The target is a phospholipase/carboxylesterase/thioesterase domain-containing protein from an unclassified Bacteriovorax.

Target sequence: MIDKCKRVFVQAPALVDFQTVGNPDADKIAILLHGFGQNSEIIINDLKSGLNQDYLWIVPNGVFPMPKKRADGISYKFAWYFYNTQEQSYYIDFTYPCGVLSSFLDSIDDKKRPITVVGYSQGGYLAPFLGQALERTEKVIGINCNYRTDMLKDEFNFDLFSIHGDTDPIVDYENSKSSFTSLIPKISKDSKFISVKDGTHSLSDEFIKELTNIL

Starting nanobody, numbered sequentially along its chain: QVQLQESGGGLVQAGGSLRLSCAASGTTVSSNTMGWYRQAPGKERELVASISSSGRTYYADSVKGRFTISRDNAKNTVYLQMNSLKPEDTAVYYCAVIFEDAGSGDGEGAYWGQGTQVTVSS

Structure prediction before any mutation:
């Protein structure tokens, strides 16, 4: 009786909440992508010592709000995309968040500065797709994520880094390392996979140190 | 459809042991990260143990040395052996499939079973 759900893209304004950290007149910008069910405040607090003054840090909330009613009000957390576990496929893939974030960056950076994309977990999965969608990307840094080599374009006009804890219980380190290794023929010689010994999925000080070394 | 059926929970005295089982269908336990989560009353759900598709294991600090995760690929089943149980281990235990393609660290990329109650008395 009821047909299968249909979908189309429409053109509409998108509201992007964001914070900035660092120097608004810096020669380069960094966009910081939080994990699933997080927000800009959480990832800023997690990386506070690593958000150096050589950049203007732009830290948007994910494009999909996930409000949760609590005893003291509504808590807002966010996602970039959604995976359907029953169908084992993306319900919302990388295309929509990349489109929103590309337009967002164009609207707020009239200086057209070089861009570094830094992403954690879900934000890390998204980071290279955003990097390929932007013309000004110099670096992409994914943390505790796995690059979807089967979905990424062949051309990488930026340096690519991965920082991964070797005991991450959520995103498998060996799979992530294998995926990165498969990209070596397509990426710059400055690109690097960085292991964090005894690192888990959480952002410890060692992850911040490794991030600082490659910014 | 992914289905996970937990069993093996129950009431046990402190210092005792239980073995939880999770029979899976609609997915292959060897092709995914499998995990055990627990949720005590008034607390958030926490990852207790996981075993990745590559065979790497993880244990929360509170259970290291007492709990062992394993899988039997022929039976498509995951186990949690729980030894030296303490009253603070009392919780509902959920088997989970963690889909790596989801990129989630908080369980939204996971599918949970209905759970099995473990109660540890003093």
């Amino acid at each position: 009786m009821i047909d299968k759900c249909k979908r189309v893209f429409v053109q509409a304004p998108a509201l992007v909440d964001f914070q900035t950290v660092g120097n608004p007149d810096a020669d380069k910008i960094a966009i910081l992508l939080h994990g699933f069910g997080q927000n800009s405040e959480i990832i800023i607090n997690d990386l506070k010592s690593g958000l150096n003054q050589d950049y203007l840090w732009i830290v948007p909330n994910g494009v999909f709000p996930m409000p949760k009613k609590r005893a003291d009000g509504i808590s807002y957390k966010f996602a970039w995309y959604f995976y359907n576990t029953q169908e084992q496929s993306y319900y919302i893939d990388f295309t929509y968040p990349c489109g929103v974030l590309s337009s967002f960056l164009d609207s707020i950076d009239d200086k057209k500065r070089p861009i570094t994309v830094v992403g954690y977990s879900q934000g890390g999965y998204l980071a290279p797709f955003l990097g390929q969608a932007l013309e000004r990307t110099e670096k992409v840094i994914g943390i505790n994520c796995n690059y979807r080599t089967d979905m990424l374009k062949d051309e990488f006009n930026f340096d690519l880094f991965s920082i991964h804890g070797d005991t991450d219980p959520i995103v498998d380190y060996e799979n992530s390392k294998s995926s990165f290794t498969s990209l070596i023929p397509k990426i710059s010689k400055d690109s690097k996979f960085i292991s964090v010994k005894d690192g888990t999925h959480s952002l410890s000080d060692e992850f911040i140190k490794e991030l600082t070394n490659i910014l | 459809q992914v289905q996970l059926q937990e069993s093996g929970g129950g009431l046990v005295q402190a210092g005792g042991s239980l073995r939880l089982s999770c029979a899976a269908s609609g997915t292959t336990v060897s092709s995914n990260t499998m995990g055990w989560y627990r949720q005590a009353p008034g607390k958030e759900r926490e990852l207790v143990a996981s075993i990745s598709s590559s065979g790497r294991t993880y244990y929360a600090d509170s259970v290291k040395g007492r709990f062992t995760i394993s899988r039997d690929n022929a039976k498509n089943t995951v186990y949690l052996q729980m030894n030296s149980l303490k009253p603070e281990d009392t919780a509902v235990y959920y088997c989970a499939v963690i889909f790596e393609d989801a990129g989630s660290g908080d369980g939204e990329g996971a599918y949970w079973g209905q759970g099995t109650q473990v109660t540890v008395s003093s």

All structures and binding effects here are model predictions, and experiments might show something different.

What happens when the binder changes T to W at position 33 and F to Y at position 99? T33, in CDR1, grazes target P169 and I170, while F99, in CDR3, rests against target Y83, T85 and Q88. Predicted binding is much weaker, so the starting design remains the parent sequence. The variant cannot be placed on the target with confidence. Added bulk may be responsible, but neither mutation can be singled out.

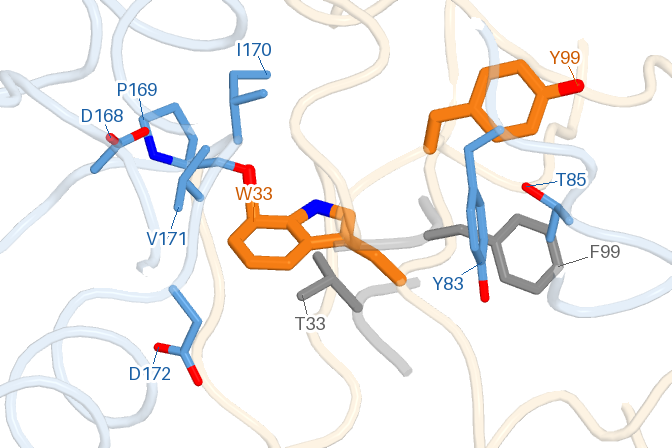
T to W at position 33 and F to Y at position 99 near target Y83, T85, P169 and I170, with old side chains gray, new ones orange and target residues blue. Throughout, dashed lines are the polar contacts of just the one model drawn; the text follows the consensus of the predictions, so the two can differ.

How does the binder fare with S to A at position 54 and D to Y at position 101? S54, in CDR2, hydrogen-bonds to target D172. D101, in CDR3, touches target Y83 and Y90 and forms a salt bridge with R148. This variant comes out behind in the prediction. The alanine contacts target E174, and the tyrosine lies against R148 without pairing with its charge. Either lost polar interaction could explain the setback.

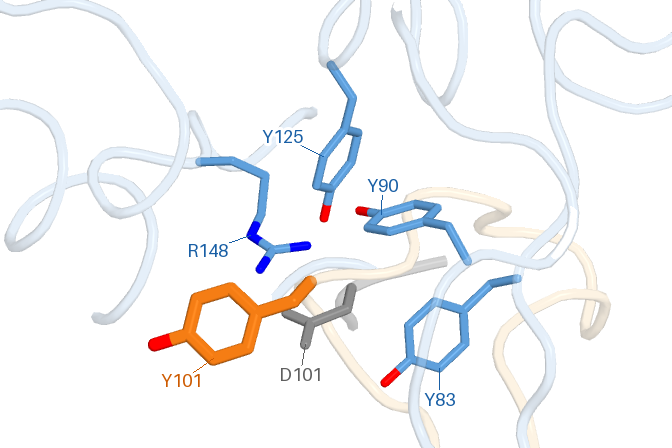
D to Y at position 101, with target Y83, Y90, Y125 and R148.

Does T to L at position 27 make a difference? This CDR1 threonine only brushes target Q88. Predicted binding is reduced. Leucine makes no closer contact, and the local chemistry offers little explanation, though elsewhere binder E100 and D101 lose hydrogen bonds to target N175 and Y90.

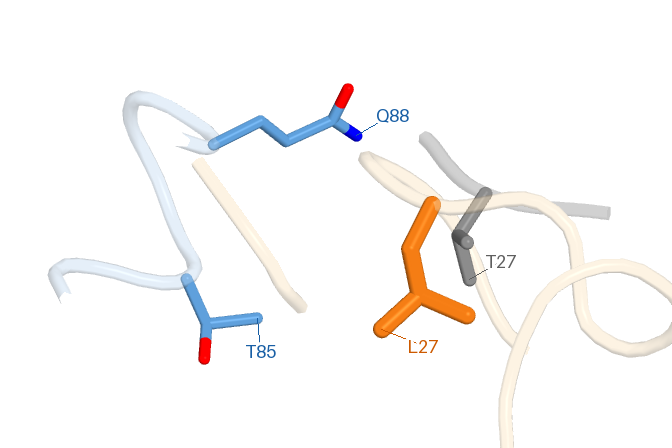
T to L at position 27, beside target T85 and Q88.

What follows from A to Q at position 102? The CDR3 alanine touches target Y83 and bonds through its backbone to Y81. The variant comes out ahead in the prediction and becomes the parent sequence. Glutamine lies against target F36 and Y83 and hydrogen-bonds to the Y83 backbone. Its longer reach and amide tip probably suit this aromatic patch, although contacts also shift elsewhere.

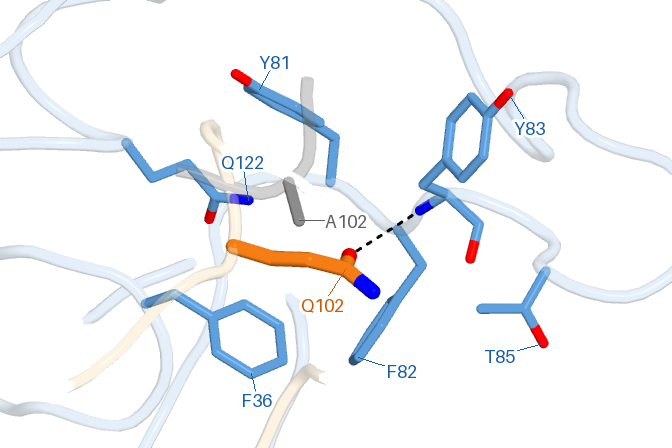
A to Q at position 102 near target F36, Y81 and Y83, with the old binder overlaid on the new pose.

What is the effect of D to T at position 101? In the current parent sequence, the aspartate sits among target Y81, Y90 and Y125, hydrogen-bonding to Y81, Y90 and, through its backbone, Q122. The mutation is predicted to be severely damaging. Threonine only skims target Y125 and R148, suggesting that a short, neutral, branched side chain cannot replace the carboxylate among these tyrosines.

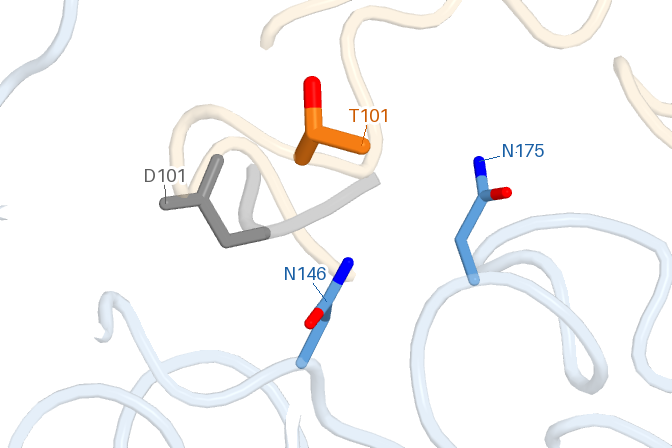
D to T at position 101, with target N146 and N175 and the old binder overlaid on the new pose.

How do D to E at position 101 and Q to F at position 102 perform together? The aspartate bonds to target Y81 and Y90, and the glutamine to the Y83 backbone. The result is a poorer predicted binder. Glutamate keeps the tyrosine bonds and adds a salt bridge to target R148. Phenylalanine spreads over the aromatic patch but gives up the backbone bond, a possible cost that this pairing cannot isolate.

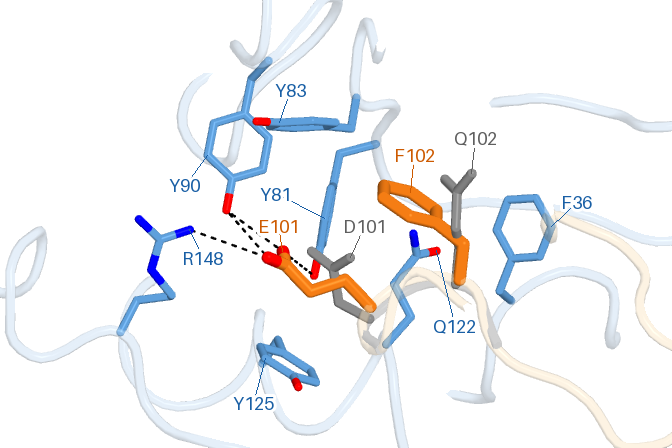
D to E at position 101 and Q to F at position 102, among target F36, Y81, Y83, Y90 and R148.

What about R to Y at position 56 with I to L at position 98? R56, in CDR2, bonds to the backbone of target D166 and forms a salt bridge with E174, while I98, in CDR3, leans on target I170. Predicted binding is greatly reduced. Tyrosine rests on target T167, and leucine hardly reaches P169 and I170. Losing a positive charge beside an acidic stretch, loosening a hydrophobic contact, or both may be responsible.

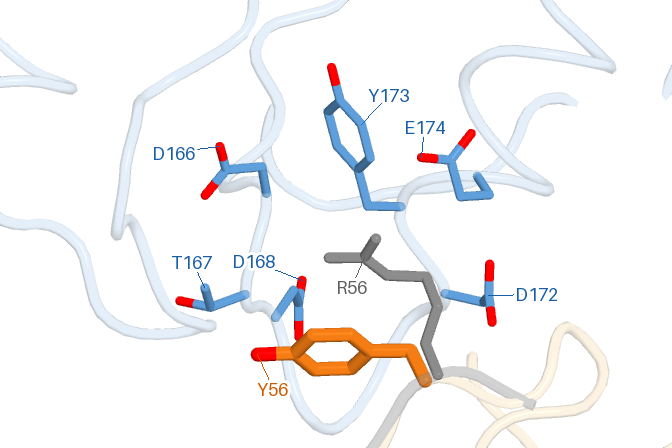
R to Y at position 56, with target D166, T167, D172 and E174.

What does Q to F at position 102 do alone? The glutamine contacts target F36 and Y83 and bonds to the Y83 backbone. Predicted binding is weaker. The ring touches target F36, Y81, F82 and Y83, but the backbone bond disappears, as does the bond from binder D101 to target Y90. Broader aromatic contact apparently does not repay these polar losses.

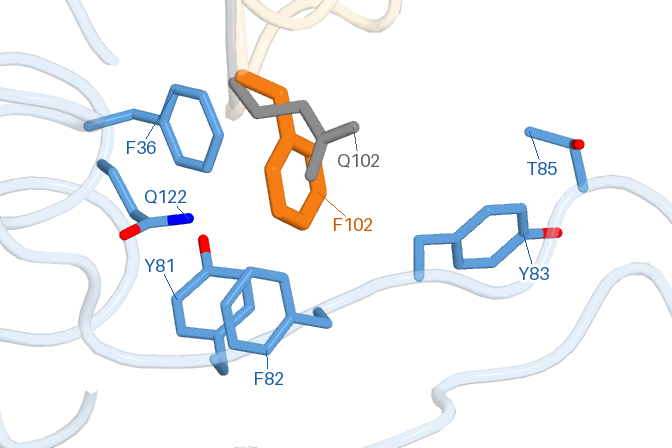
Q to F at position 102, amid target F36, Y81, F82 and Y83.

Where do S to T at position 52 and D to E at position 101 lead? S52, in CDR2, hydrogen-bonds to target D172, and the aspartate to target Y81 and Y90. Predicted binding is improved, and both mutations enter the parent sequence. Those bonds persist, glutamate reaches target R148 to form a salt bridge, and binder T33 gains a bond to the backbone of target I170. The longer acid is a plausible contributor, though the threonine may matter too.

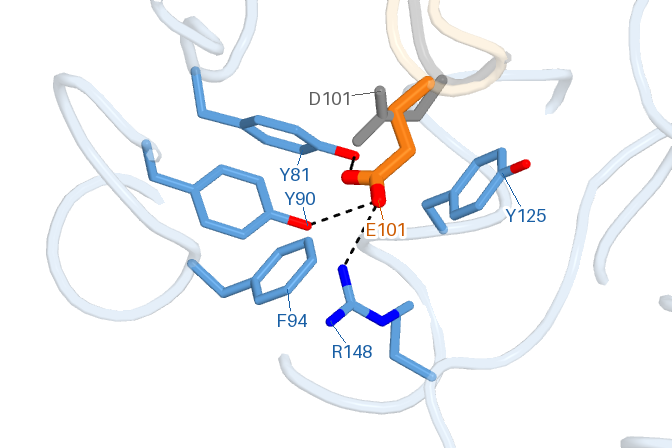
D to E at position 101, with target Y81, Y90, Y125 and R148.

Does S to K at position 53 change anything? This CDR2 serine bonds to target N175 and, through its backbone, to D172. Predicted binding is essentially unchanged, and the parent sequence keeps serine. Lysine makes only glancing contact with those residues, so the bonds may contribute little, or a new contact between binder E108 and target M66 may offset their loss.

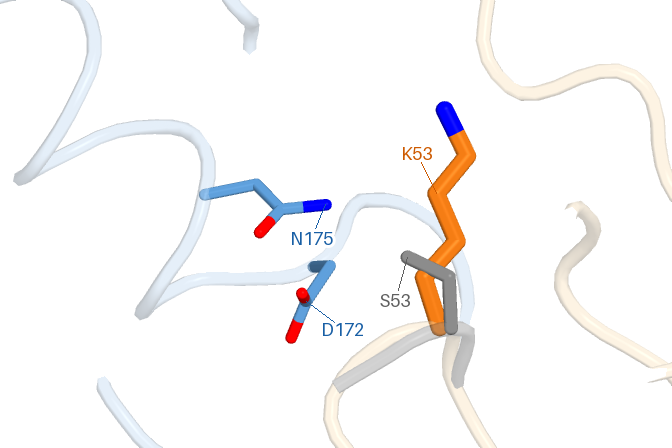
S to K at position 53, beside target D172 and N175.

How does the binder respond to G to Y at position 26 and Q to N at position 102? The backbone of G26, in CDR1, bonds to target Q88, while the glutamine now lies against target F36, F82 and Y83. The variant falls behind in the prediction. Tyrosine loses the Q88 bond and merely grazes target Q86. Asparagine bonds to target Q122 and the Y83 backbone but no longer nestles against F82 or Y83. Its shorter reach, or the loss of a flexible glycine, could be the cause.

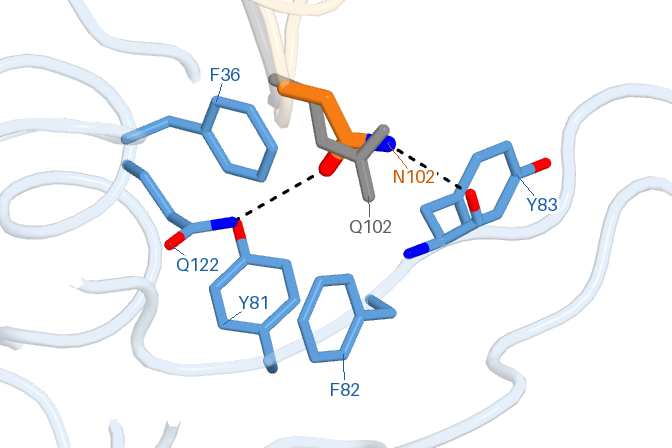
Q to N at position 102, with target F36, F82, Y83 and Q122.

What comes of T to S at position 52 with E to P at position 101? The threonine bonds to target D172, and the glutamate engages target Y81, Y90, Q122, Y125 and R148. This variant is a poorer predicted binder. Serine preserves the D172 bond, whereas proline offers only a backbone bond to target Y81 and contact with Y83. The missing carboxylate seems the likelier cause, though the mutations are not separated.

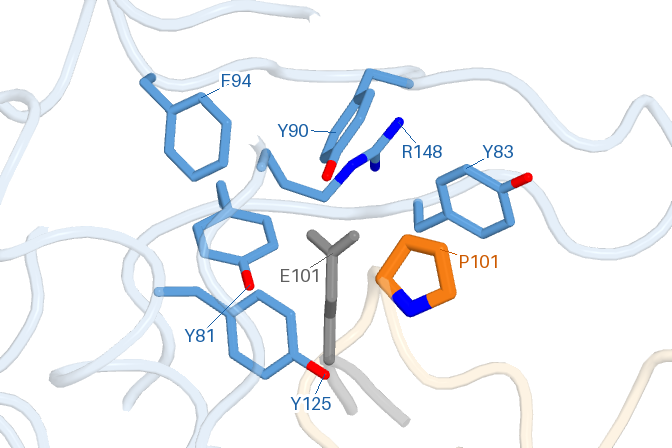
E to P at position 101, among target Y81, Y83, Y90 and R148.

And T to Y at position 52? The threonine sits against target D172 and hydrogen-bonds to it. The mutation is predicted to be damaging. Tyrosine touches target P169 and D172 but bonds to the D168 backbone instead, and binder V2, G26 and S53 lose hydrogen bonds. The large ring probably carries its hydroxyl past D172 and nudges the binder aside.

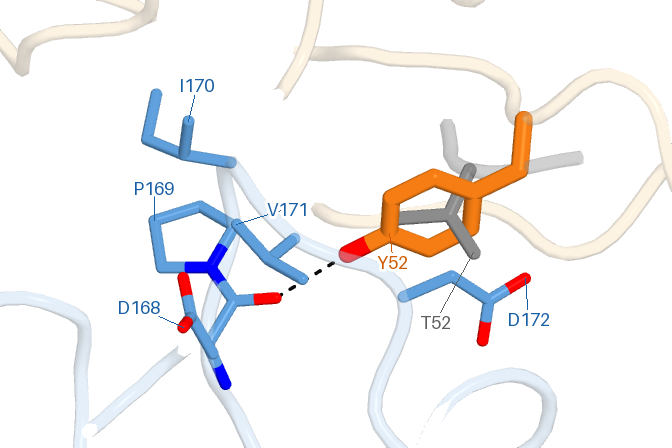
T to Y at position 52, with target D168, P169 and D172.

What does S to I at position 50 bring? This CDR2 serine hydrogen-bonds to the backbone of target P169. Predicted binding is weaker. Isoleucine touches P169 but has no hydroxyl to offer, and binder T33 and I98 lose interactions with target I170. A small polar side chain seems to fit this spot better.

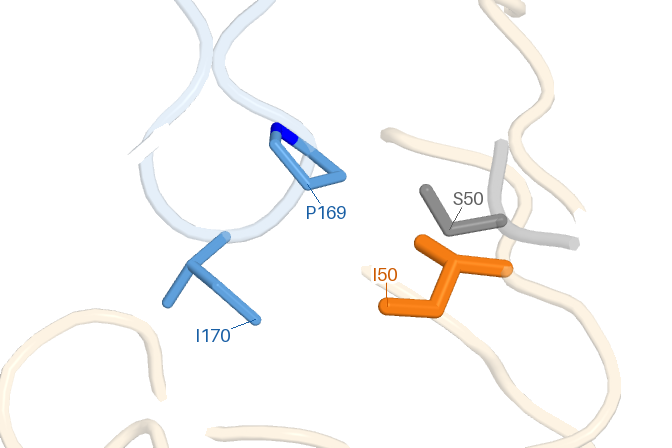
S to I at position 50, beside target P169 and I170.

How does F to P at position 99 turn out? The phenylalanine rests on target Y83 and T85. Predicted binding is stronger, and this variant becomes the parent sequence. Proline retains only the T85 contact. Binder T27 gains hydrogen bonds to target T85, while binder V2 and G26 lose theirs to target Q86 and Q88. Proline may stiffen CDR3, or its smaller size may let CDR1 settle closer.

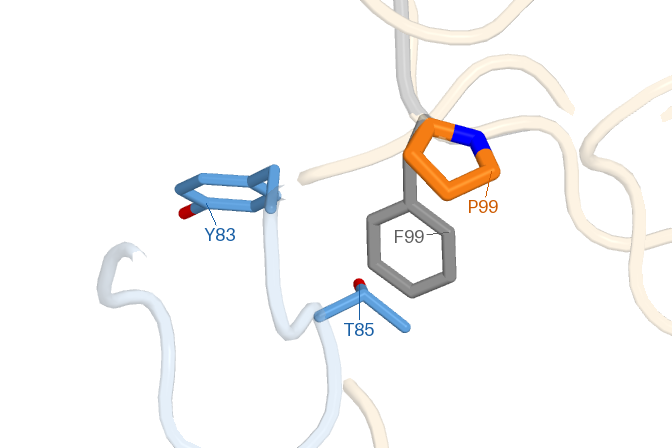
F to P at position 99, with target Y83 and T85.

What results from N to I at position 32? This CDR1 asparagine hydrogen-bonds to target T85. The variant comes out behind in the prediction. Isoleucine touches T85 without bonding to it, and binder T27 loses its hold on the same residue, which suggests that T85 is better served by polar partners in CDR1.

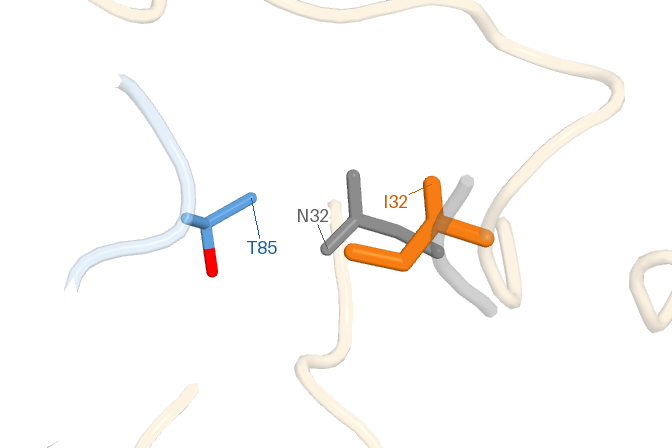
N to I at position 32, beside target T85.

The best design overall carries S to T at position 52, F to P at position 99, D to E at position 101 and A to Q at position 102. It is a far better predicted binder than the starting nanobody, and its interface is modelled with confidence.

Final sequence: QVQLQESGGGLVQAGGSLRLSCAASGTTVSSNTMGWYRQAPGKERELVASITSSGRTYYADSVKGRFTISRDNAKNTVYLQMNSLKPEDTAVYYCAVIPEEQGSGDGEGAYWGQGTQVTVSS

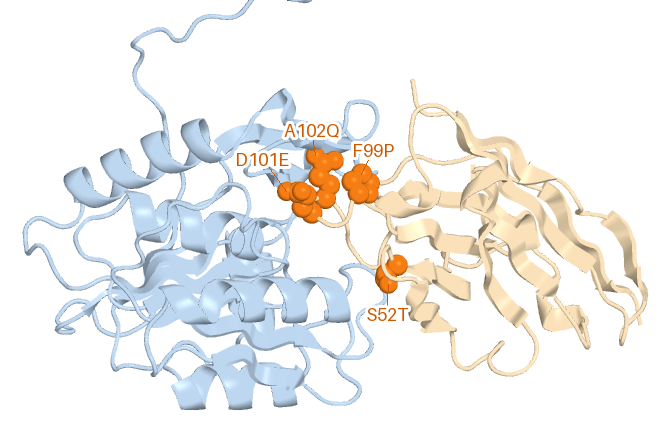
The whole final complex, with the target pale blue, the binder pale orange and side chains that differ from the start as orange spheres.

In the binder's CDR3, the predictions favor an acid at position 101, where glutamate reaches target Y81, Y90 and R148, and glutamine at 102, which combines aromatic contact with a bond to the backbone of target Y83. They prefer proline to phenylalanine at 99, with polar T27 and N32 in CDR1 facing target T85.

Along the target stretch from D166 to N175, they favor small hydroxyl side chains at binder positions 50 and 52, while position 53 tolerates lysine. Binder R56, opposite target E174, and I98, against target I170, appear worth keeping, although they are only changed together. The predictions argue against removing the charge at 101, putting bulky residues at 50 or 52, and trading polar side chains for hydrophobic ones at 27, 32 or 102.